# Substitutions in a minibinder against a bacterial protein tyrosine phosphatase

The target is a bacterial protein tyrosine phosphatase.

Target sequence: MSAVVPHRLLFVCTANICRSPMAEELARIYAEERGWLVEVKSAGTHAREGDEAAPNSKKAMAELGGDLSAHRSQAVSSELVAWADRILVMEIRHAQSIRDEFPEADQKIQMLGPFGGIMEIGDPYGSWIFKYRASRNEIQRCVEGLIDRLPPRLR

Starting binder sequence: DAERIVREYASSNYQPLFRLYDKVRAEGYSSEEASDALKRVWRSGDIDIELSPDSPSTTWRRR

Predicted complex (target, then binder):
Amino acid sequence: MSAVVPHRLLFVCTANICRSPMAEELARIYAEERGWLVEVKSAGTHAREGDEAAPNSKKAMAELGGDLSAHRSQAVSSELVAWADRILVMEIRHAQSIRDEFPEADQKIQMLGPFGGIMEIGDPYGSWIFKYRASRNEIQRCVEGLIDRLPPRLR
Amino acid sequence: DAERIVREYASSNYQPLFRLYDKVRAEGYSSEEASDALKRVWRSGDIDIELSPDSPSTTWRRR
Repeated sequence: MSAVVPHRLLFVCTANICRSPMAEELARIYAEERGWLVEVKSAGTHAREGDEAAPNSKKAMAELGGDLSAHRSQAVSSELVAWADRILVMEIRHAQSIRDEFPEADQKIQMLGPFGGIMEIGDPYGSWIFKYRASRNEIQRCVEGLIDRLPPRLR
Repeated sequence: DAERIVREYASSNYQPLFRLYDKVRAEGYSSEEASDALKRVWRSGDIDIELSPDSPSTTWRRR
């Protein structure tokens, strides 16, 4: 028996409409290109349920062949925390929020930014498309840096 | 003097980044003050973060 359990990655920002949906889609694309088994989800520390990704996030991802049209926002939950092997946050305050509500998640929380050479990934909300593109490019570097360091889970 | 606390508790051994955050909070600083101190000390080059997905965080002492 050679079945391998996928890495389960939960990307978290505030509202789950701008940054974390882009991180989720970028991780899916990159892991697929590498042939690695990952399962990806995203959530928000203060998300409403069922919102679409921000229009500029959809546009920025479409430019890279991604597709956020099916994305619907969700809040971080005990179910998502239990599902995740790793919880990747954009800002230190996201980590604090999760640690406060879900203390059992503490050992799973990592900052995403350091994998791309920064501490935090800033919120493009309310900005023009060029800020979303910059955020997307930044997130892409971070996600690729993370996935490149994961132990291979093939087959 | 939150930055001083970060530098004092950083060690040559890697440890969870949020342990440093928690120490600053325990000294009476706000969440914003603790976050800002970590960012400033990291930007100064006085701590480093281990890039291992199997470790939640890293620290490194000033040389």

All structures and changes in binding described here are computed, and none has been confirmed by measurement.

1. Benchmarked against the starting design, the variant with F18→Y, L51→F and S55→Q places lower for predicted binding. F18, on the binder's second helix, lies against target I92, A95, R99, I109 and M111, whereas tyrosine keeps only R99. Its hydroxyl may suit this largely nonpolar patch poorly. The two loop substitutions preserve their contacts, and the starting sequence remains the working design.

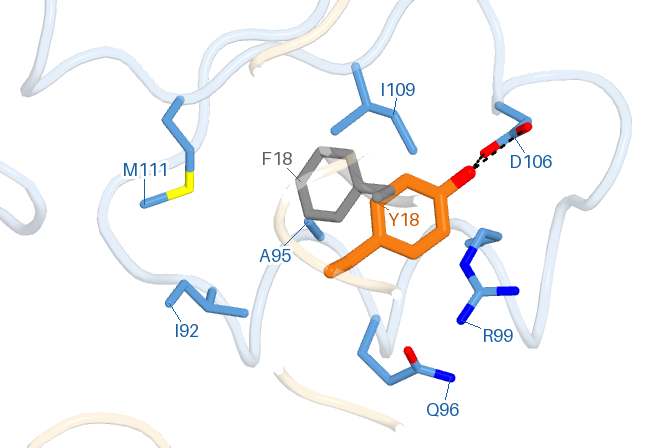
F18→Y near target I92, A95, R99 and M111, with the old side chain gray, the new one orange and target residues blue. In every panel, a dashed line is a polar contact in that particular model; the text follows the consensus of the predictions, so the two can differ.

2. Following E32→W, K39→R and P56→V, the complex is predicted to be less stable. On the binder's third helix, R39 still touches target M119 but loses lysine's salt bridge to E120, while position 32 has no lasting contact in either form. V56 gains target R86, F115 and a backbone hydrogen bond to Q110, apparently without compensating.

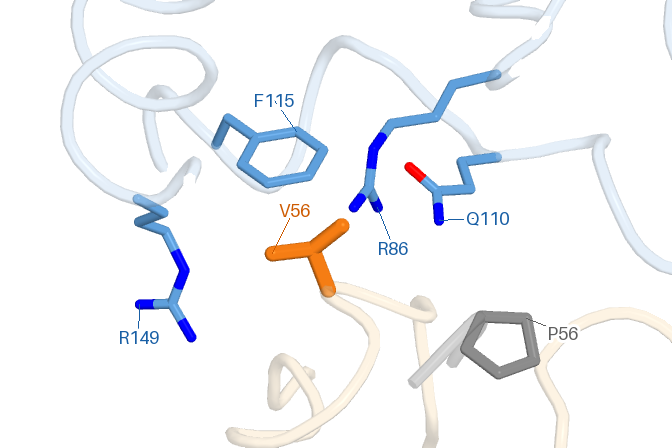
P56→V near target R86, Q110 and F115, with the old binder superposed on the new pose.

3. With L51→P and S57→T, the modelled grip on the target tightens. Proline keeps the loop against target P114 and F115 while giving up R149, and T57 reaches target Q107, where serine had no persistent partner. Proline may help by stiffening the loop, though the two effects cannot be separated. Both substitutions enter the working design.

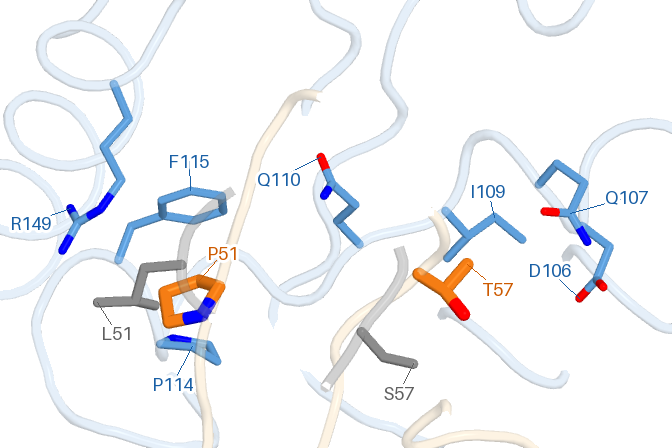
L51→P and S57→T near target Q107, P114, F115 and R149.

4. Together, Y21→F, K39→G and P53→R leave a binder that is expected to be weaker. F21 retains tyrosine's contacts with target I92 and Q96, but glycine loses the E120 salt bridge and may destabilize its helix. P53 lay against target R149 and L150, with a backbone hydrogen bond to R86. Arginine only grazes R86, perhaps repelled by the target's own arginines.

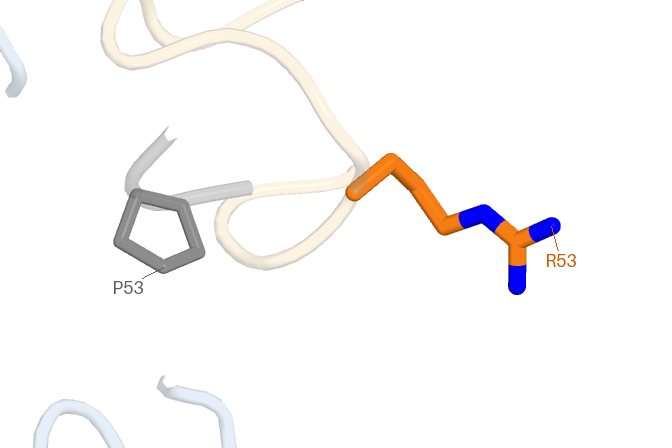
P53→R, with the old binder superposed on the new pose and no target residue near enough to draw.

5. F18→R, Y21→K and K39→L likely make the binder far looser than the working design. The variant cannot be placed reliably on the target, so its contacts are unknown. Two aromatic rings that covered the surface around target I92 and R99 become positive side chains, which plausibly suit neither the hydrophobic patch nor the arginine.

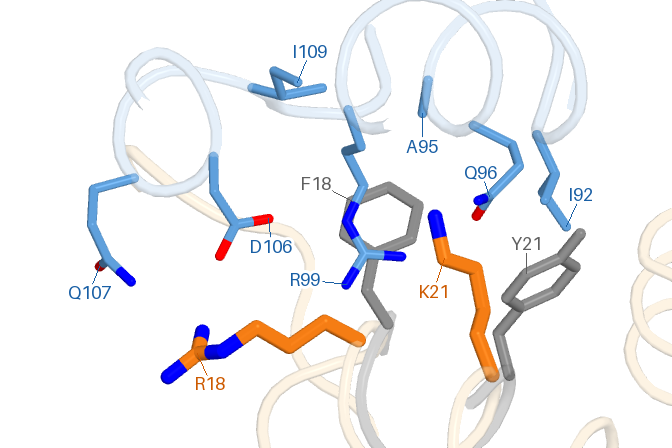
F18→R and Y21→K near target I92, Q96 and R99, with the variant superposed on the earlier pose.

6. Predicted binding by the L17→V, Y21→R, L38→F variant trails far behind the working design. L17 only brushed target M111, but Y21 and L38 both rested on target I92. No dependable pose emerges, so I can only suspect that a charge at 21 or a bulkier ring at 38 disrupts that packing.

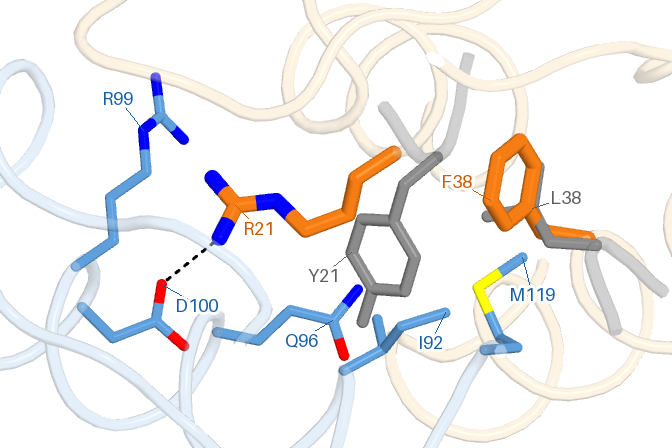
Y21→R and L38→F near target I92, Q96 and R99.

7. Compared with the working design, the P53→I, S55→G, W60→R variant comes out higher for predicted binding. Isoleucine keeps proline's contacts and adds packing against target R86 and F115, plausibly filling this nonpolar site better. G55 makes a backbone hydrogen bond to target Q110, which serine scarcely reached, and binder T57 replaces T58 in bonding to the backbone of target M111. R60 gives up tryptophan's contact with target M119. All three are carried forward.

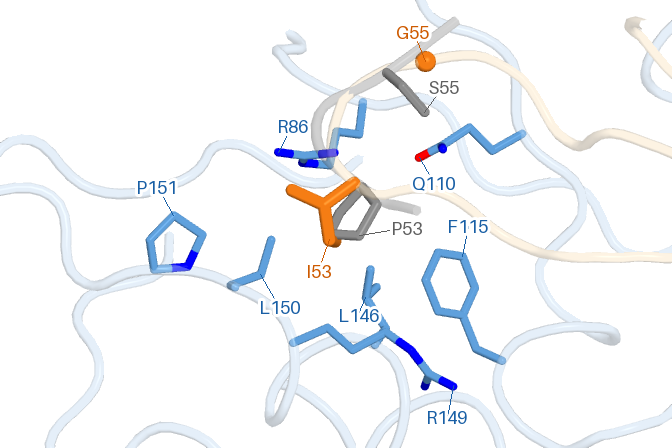
P53→I and S55→G near target R86, Q110, F115, R149 and L150.

8. After F18→M and Y21→Q, the computed complex is about equally stable. Methionine trades target I109 and M111 for I92 and Q96, keeping A95 and R99, while Q21 holds I92 but loses Q96. Binder R25 now hydrogen-bonds to Q96 but also approaches the like charge of R99. Gains and losses may cancel, and the working design stands.

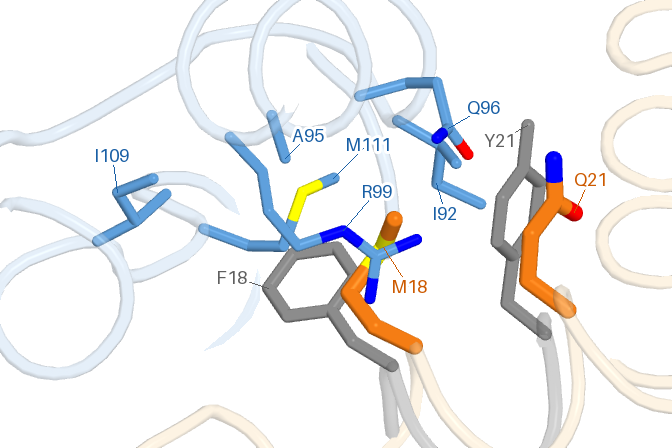
F18→M and Y21→Q near target I92, A95, Q96 and R99.

9. The predicted grip of the K39→S, I53→V variant loosens. Serine forfeits the salt bridge to target E120 and hardly reaches the surface. Valine, one carbon shorter than isoleucine, keeps the backbone bond to target R86 and the contact with R149, but no longer packs against R86, F115 or L150. Both side chains look too short for their sites.

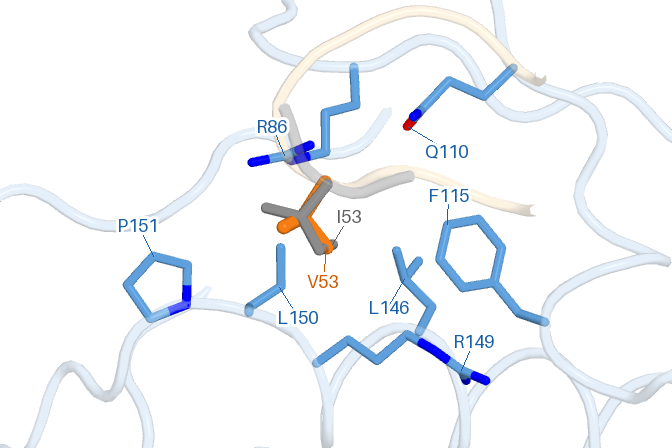
I53→V near target R86, F115, R149 and L150.

10. D22→P, L38→M and S52→Q yield a weaker binder in the model. Proline removes the salt bridge to target R99 and probably strains the second helix, and binder I53 also slips off target F115. The other substitutions look milder: M38 keeps target I92 and adds M119, and Q52 retains the bond to target Q110, as expected for a backbone interaction.

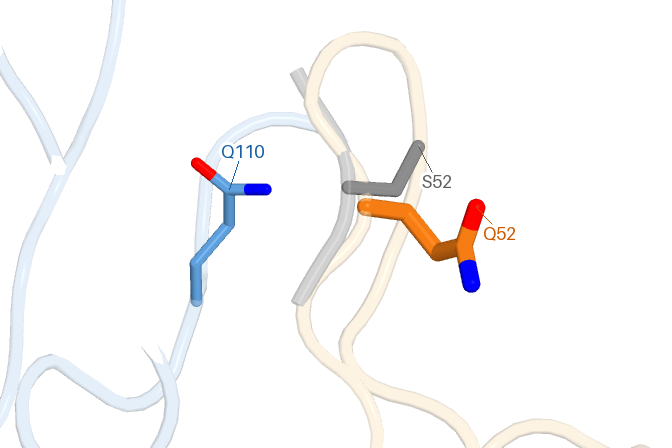
S52→Q beside target Q110.

11. Y21→F, L38→T and E50→Q likely loosen binding. F21 again preserves the contacts with target I92 and Q96, and strand position 50 remains at the fringe of target P114. The clearest change is at 38, where the smaller, more polar threonine leaves I92 for target M119. That may be the cost, although binder L17 now touches I92.

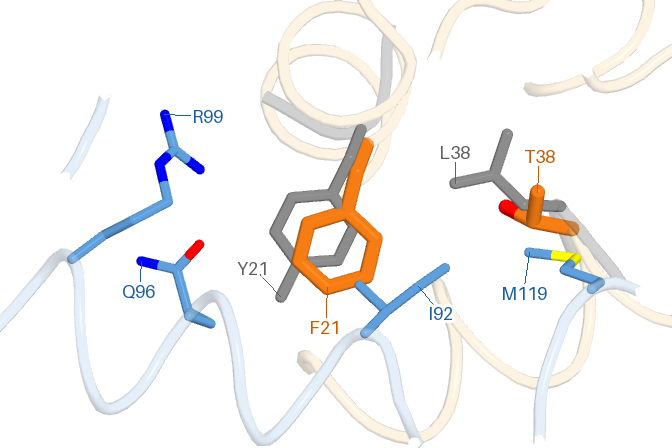
Y21→F and L38→T near target I92, Q96 and M119.

12. With S31→H, P51→L and T57→W, computed binding falls far short of the working design. Yet H31 gains target I92 and R93, and W57 spreads over target Q110, P114 and F115 while keeping its hold on M111. Against that, position 51 loses F115 and binder S35 loses I92. These contacts do not readily explain so large a drop.

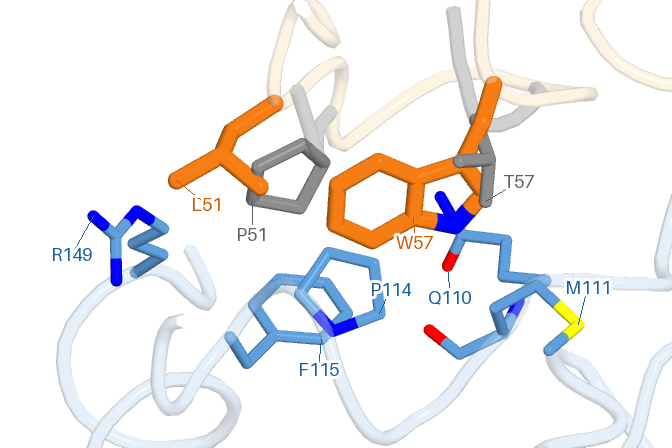
T57→W and P51→L near target Q110, M111, P114 and F115.

13. Set against the working design, the F18→M, S35→A, K39→V variant rates higher for predicted binding. M18 covers target I92, A95, Q96 and R99, as in variant 8, but now with Y21 intact. Alanine, a good helix former, keeps serine's contact with I92, and binder L17 joins that cluster. V39 exchanges the salt bridge for packing against target M119 and E120, so the charge pair is apparently dispensable in this combination. All three join the working design.

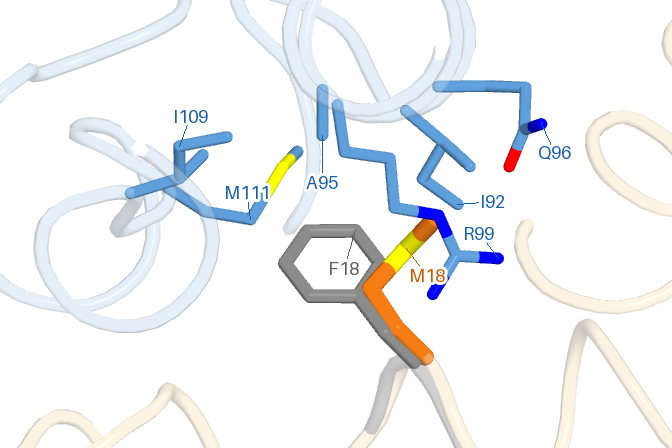
F18→M near target I92, A95, Q96 and R99.

14. Following D22→Q, P51→K and I53→Q, the complex is expected to be far less stable. No trustworthy pose is found. Glutamine cannot supply D22's charge opposite target R99, and the two loop residues that covered target F115 both turn polar, so several anchors may fail at once.

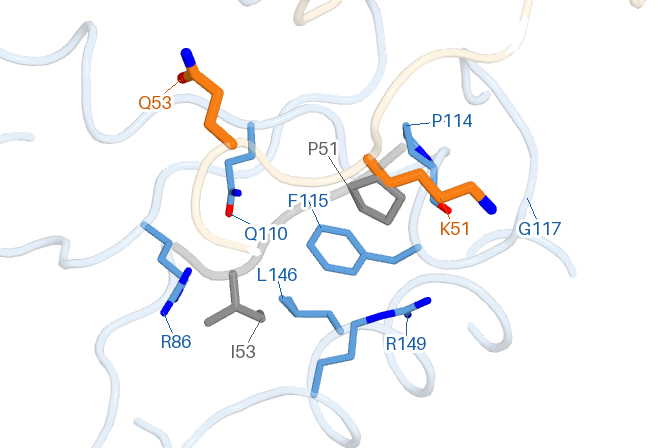
I53→Q and P51→K near target R86, P114, F115 and R149, with the variant superposed on the earlier pose.

15. With Y29→F, D36→A and S44→A, the modelled grip neither tightens nor loosens appreciably. Position 29 lies in a loop and the others on the third helix, and none engages the target consistently before or after. Binder I53 loses target F115 at no evident cost. The working design is unchanged.

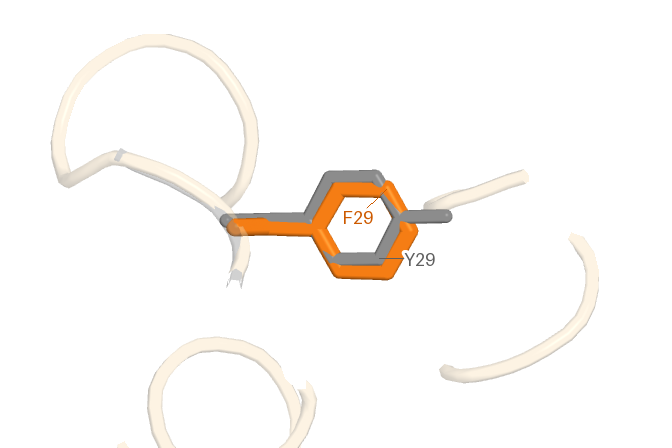
Y29→F, with no target residue near enough to draw.

16. I47→L, I49→M and P51→L leave a much weaker binder, by prediction. Strand residue I47 only skimmed target M119, but I49 spanned target P114 and M119, and P51 met P114 and F115. The new pose is too uncertain to read. Losing two strand-favoring isoleucines along with the proline may unsettle this segment.

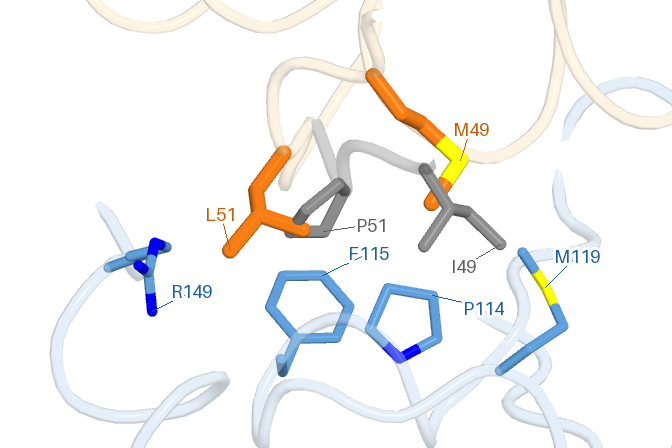
P51→L and I49→M near target P114, F115 and M119.

17. L17→W, D22→T and A35→L likely make the binder far looser. W17 and L35 keep target I92 and extend to M119, with L35 also reaching E120, but the binder shifts. Its M18 loses target I92, A95 and Q96, and T22 makes no salt bridge to R99. The added bulk may lever the second helix out of place.

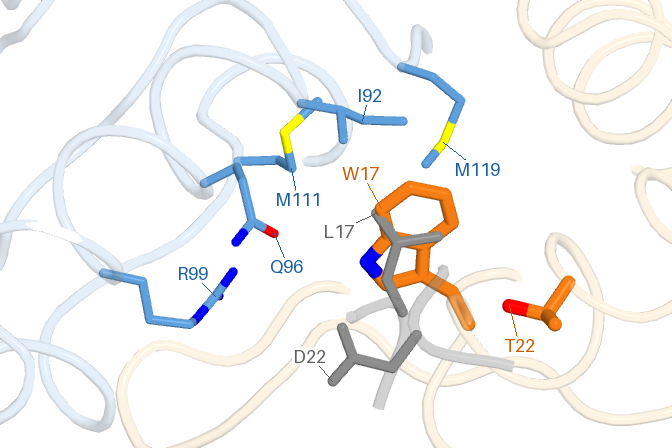
L17→W and D22→T near target I92, R99 and M119.

The best design overall is variant 13, which includes the substitutions from variants 3 and 7. It is predicted to bind far better than the starting design, with a confidently modelled interface.

Final sequence: DAERIVREYASSNYQPLMRLYDKVRAEGYSSEEAADALVRVWRSGDIDIEPSIDGPTTTRRRR

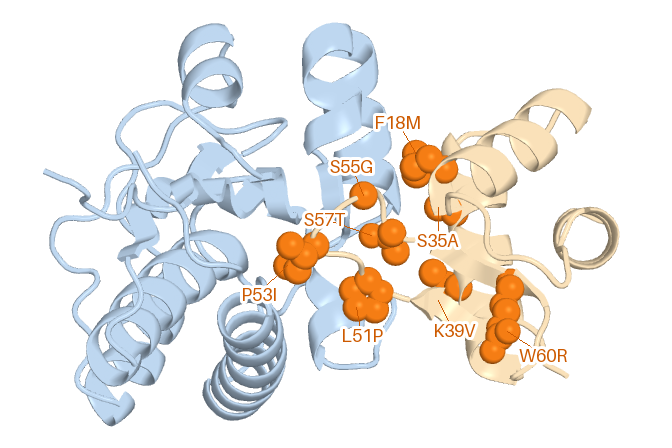
The final complex, with the target pale blue, the binder pale orange and side chains that differ from the start as orange spheres.

The predictions favor a close-fitting hydrophobic cluster around target I92, formed by binder L17, M18, Y21, A35 and L38, with an acidic residue at 22 facing target R99. Target M119 is covered by nonpolar V39, W42 and I49. In the binder's loop, the models favor proline at 51 and isoleucine at 53 against target P114, F115 and R149. Hydrogen bonds secure this loop, from the backbone of 53 to target R86, from the backbones of 52 and G55 to target Q110, and from T57 to the backbone of target M111.

The predictions disfavor variants with positive charge at 18 or 21, loss of the acid at 22, polar or shorter side chains at 53, very small ones at 39, or much extra bulk at 17, 35 or 57. Because every substitution came with others, these preferences are inferences from combinations.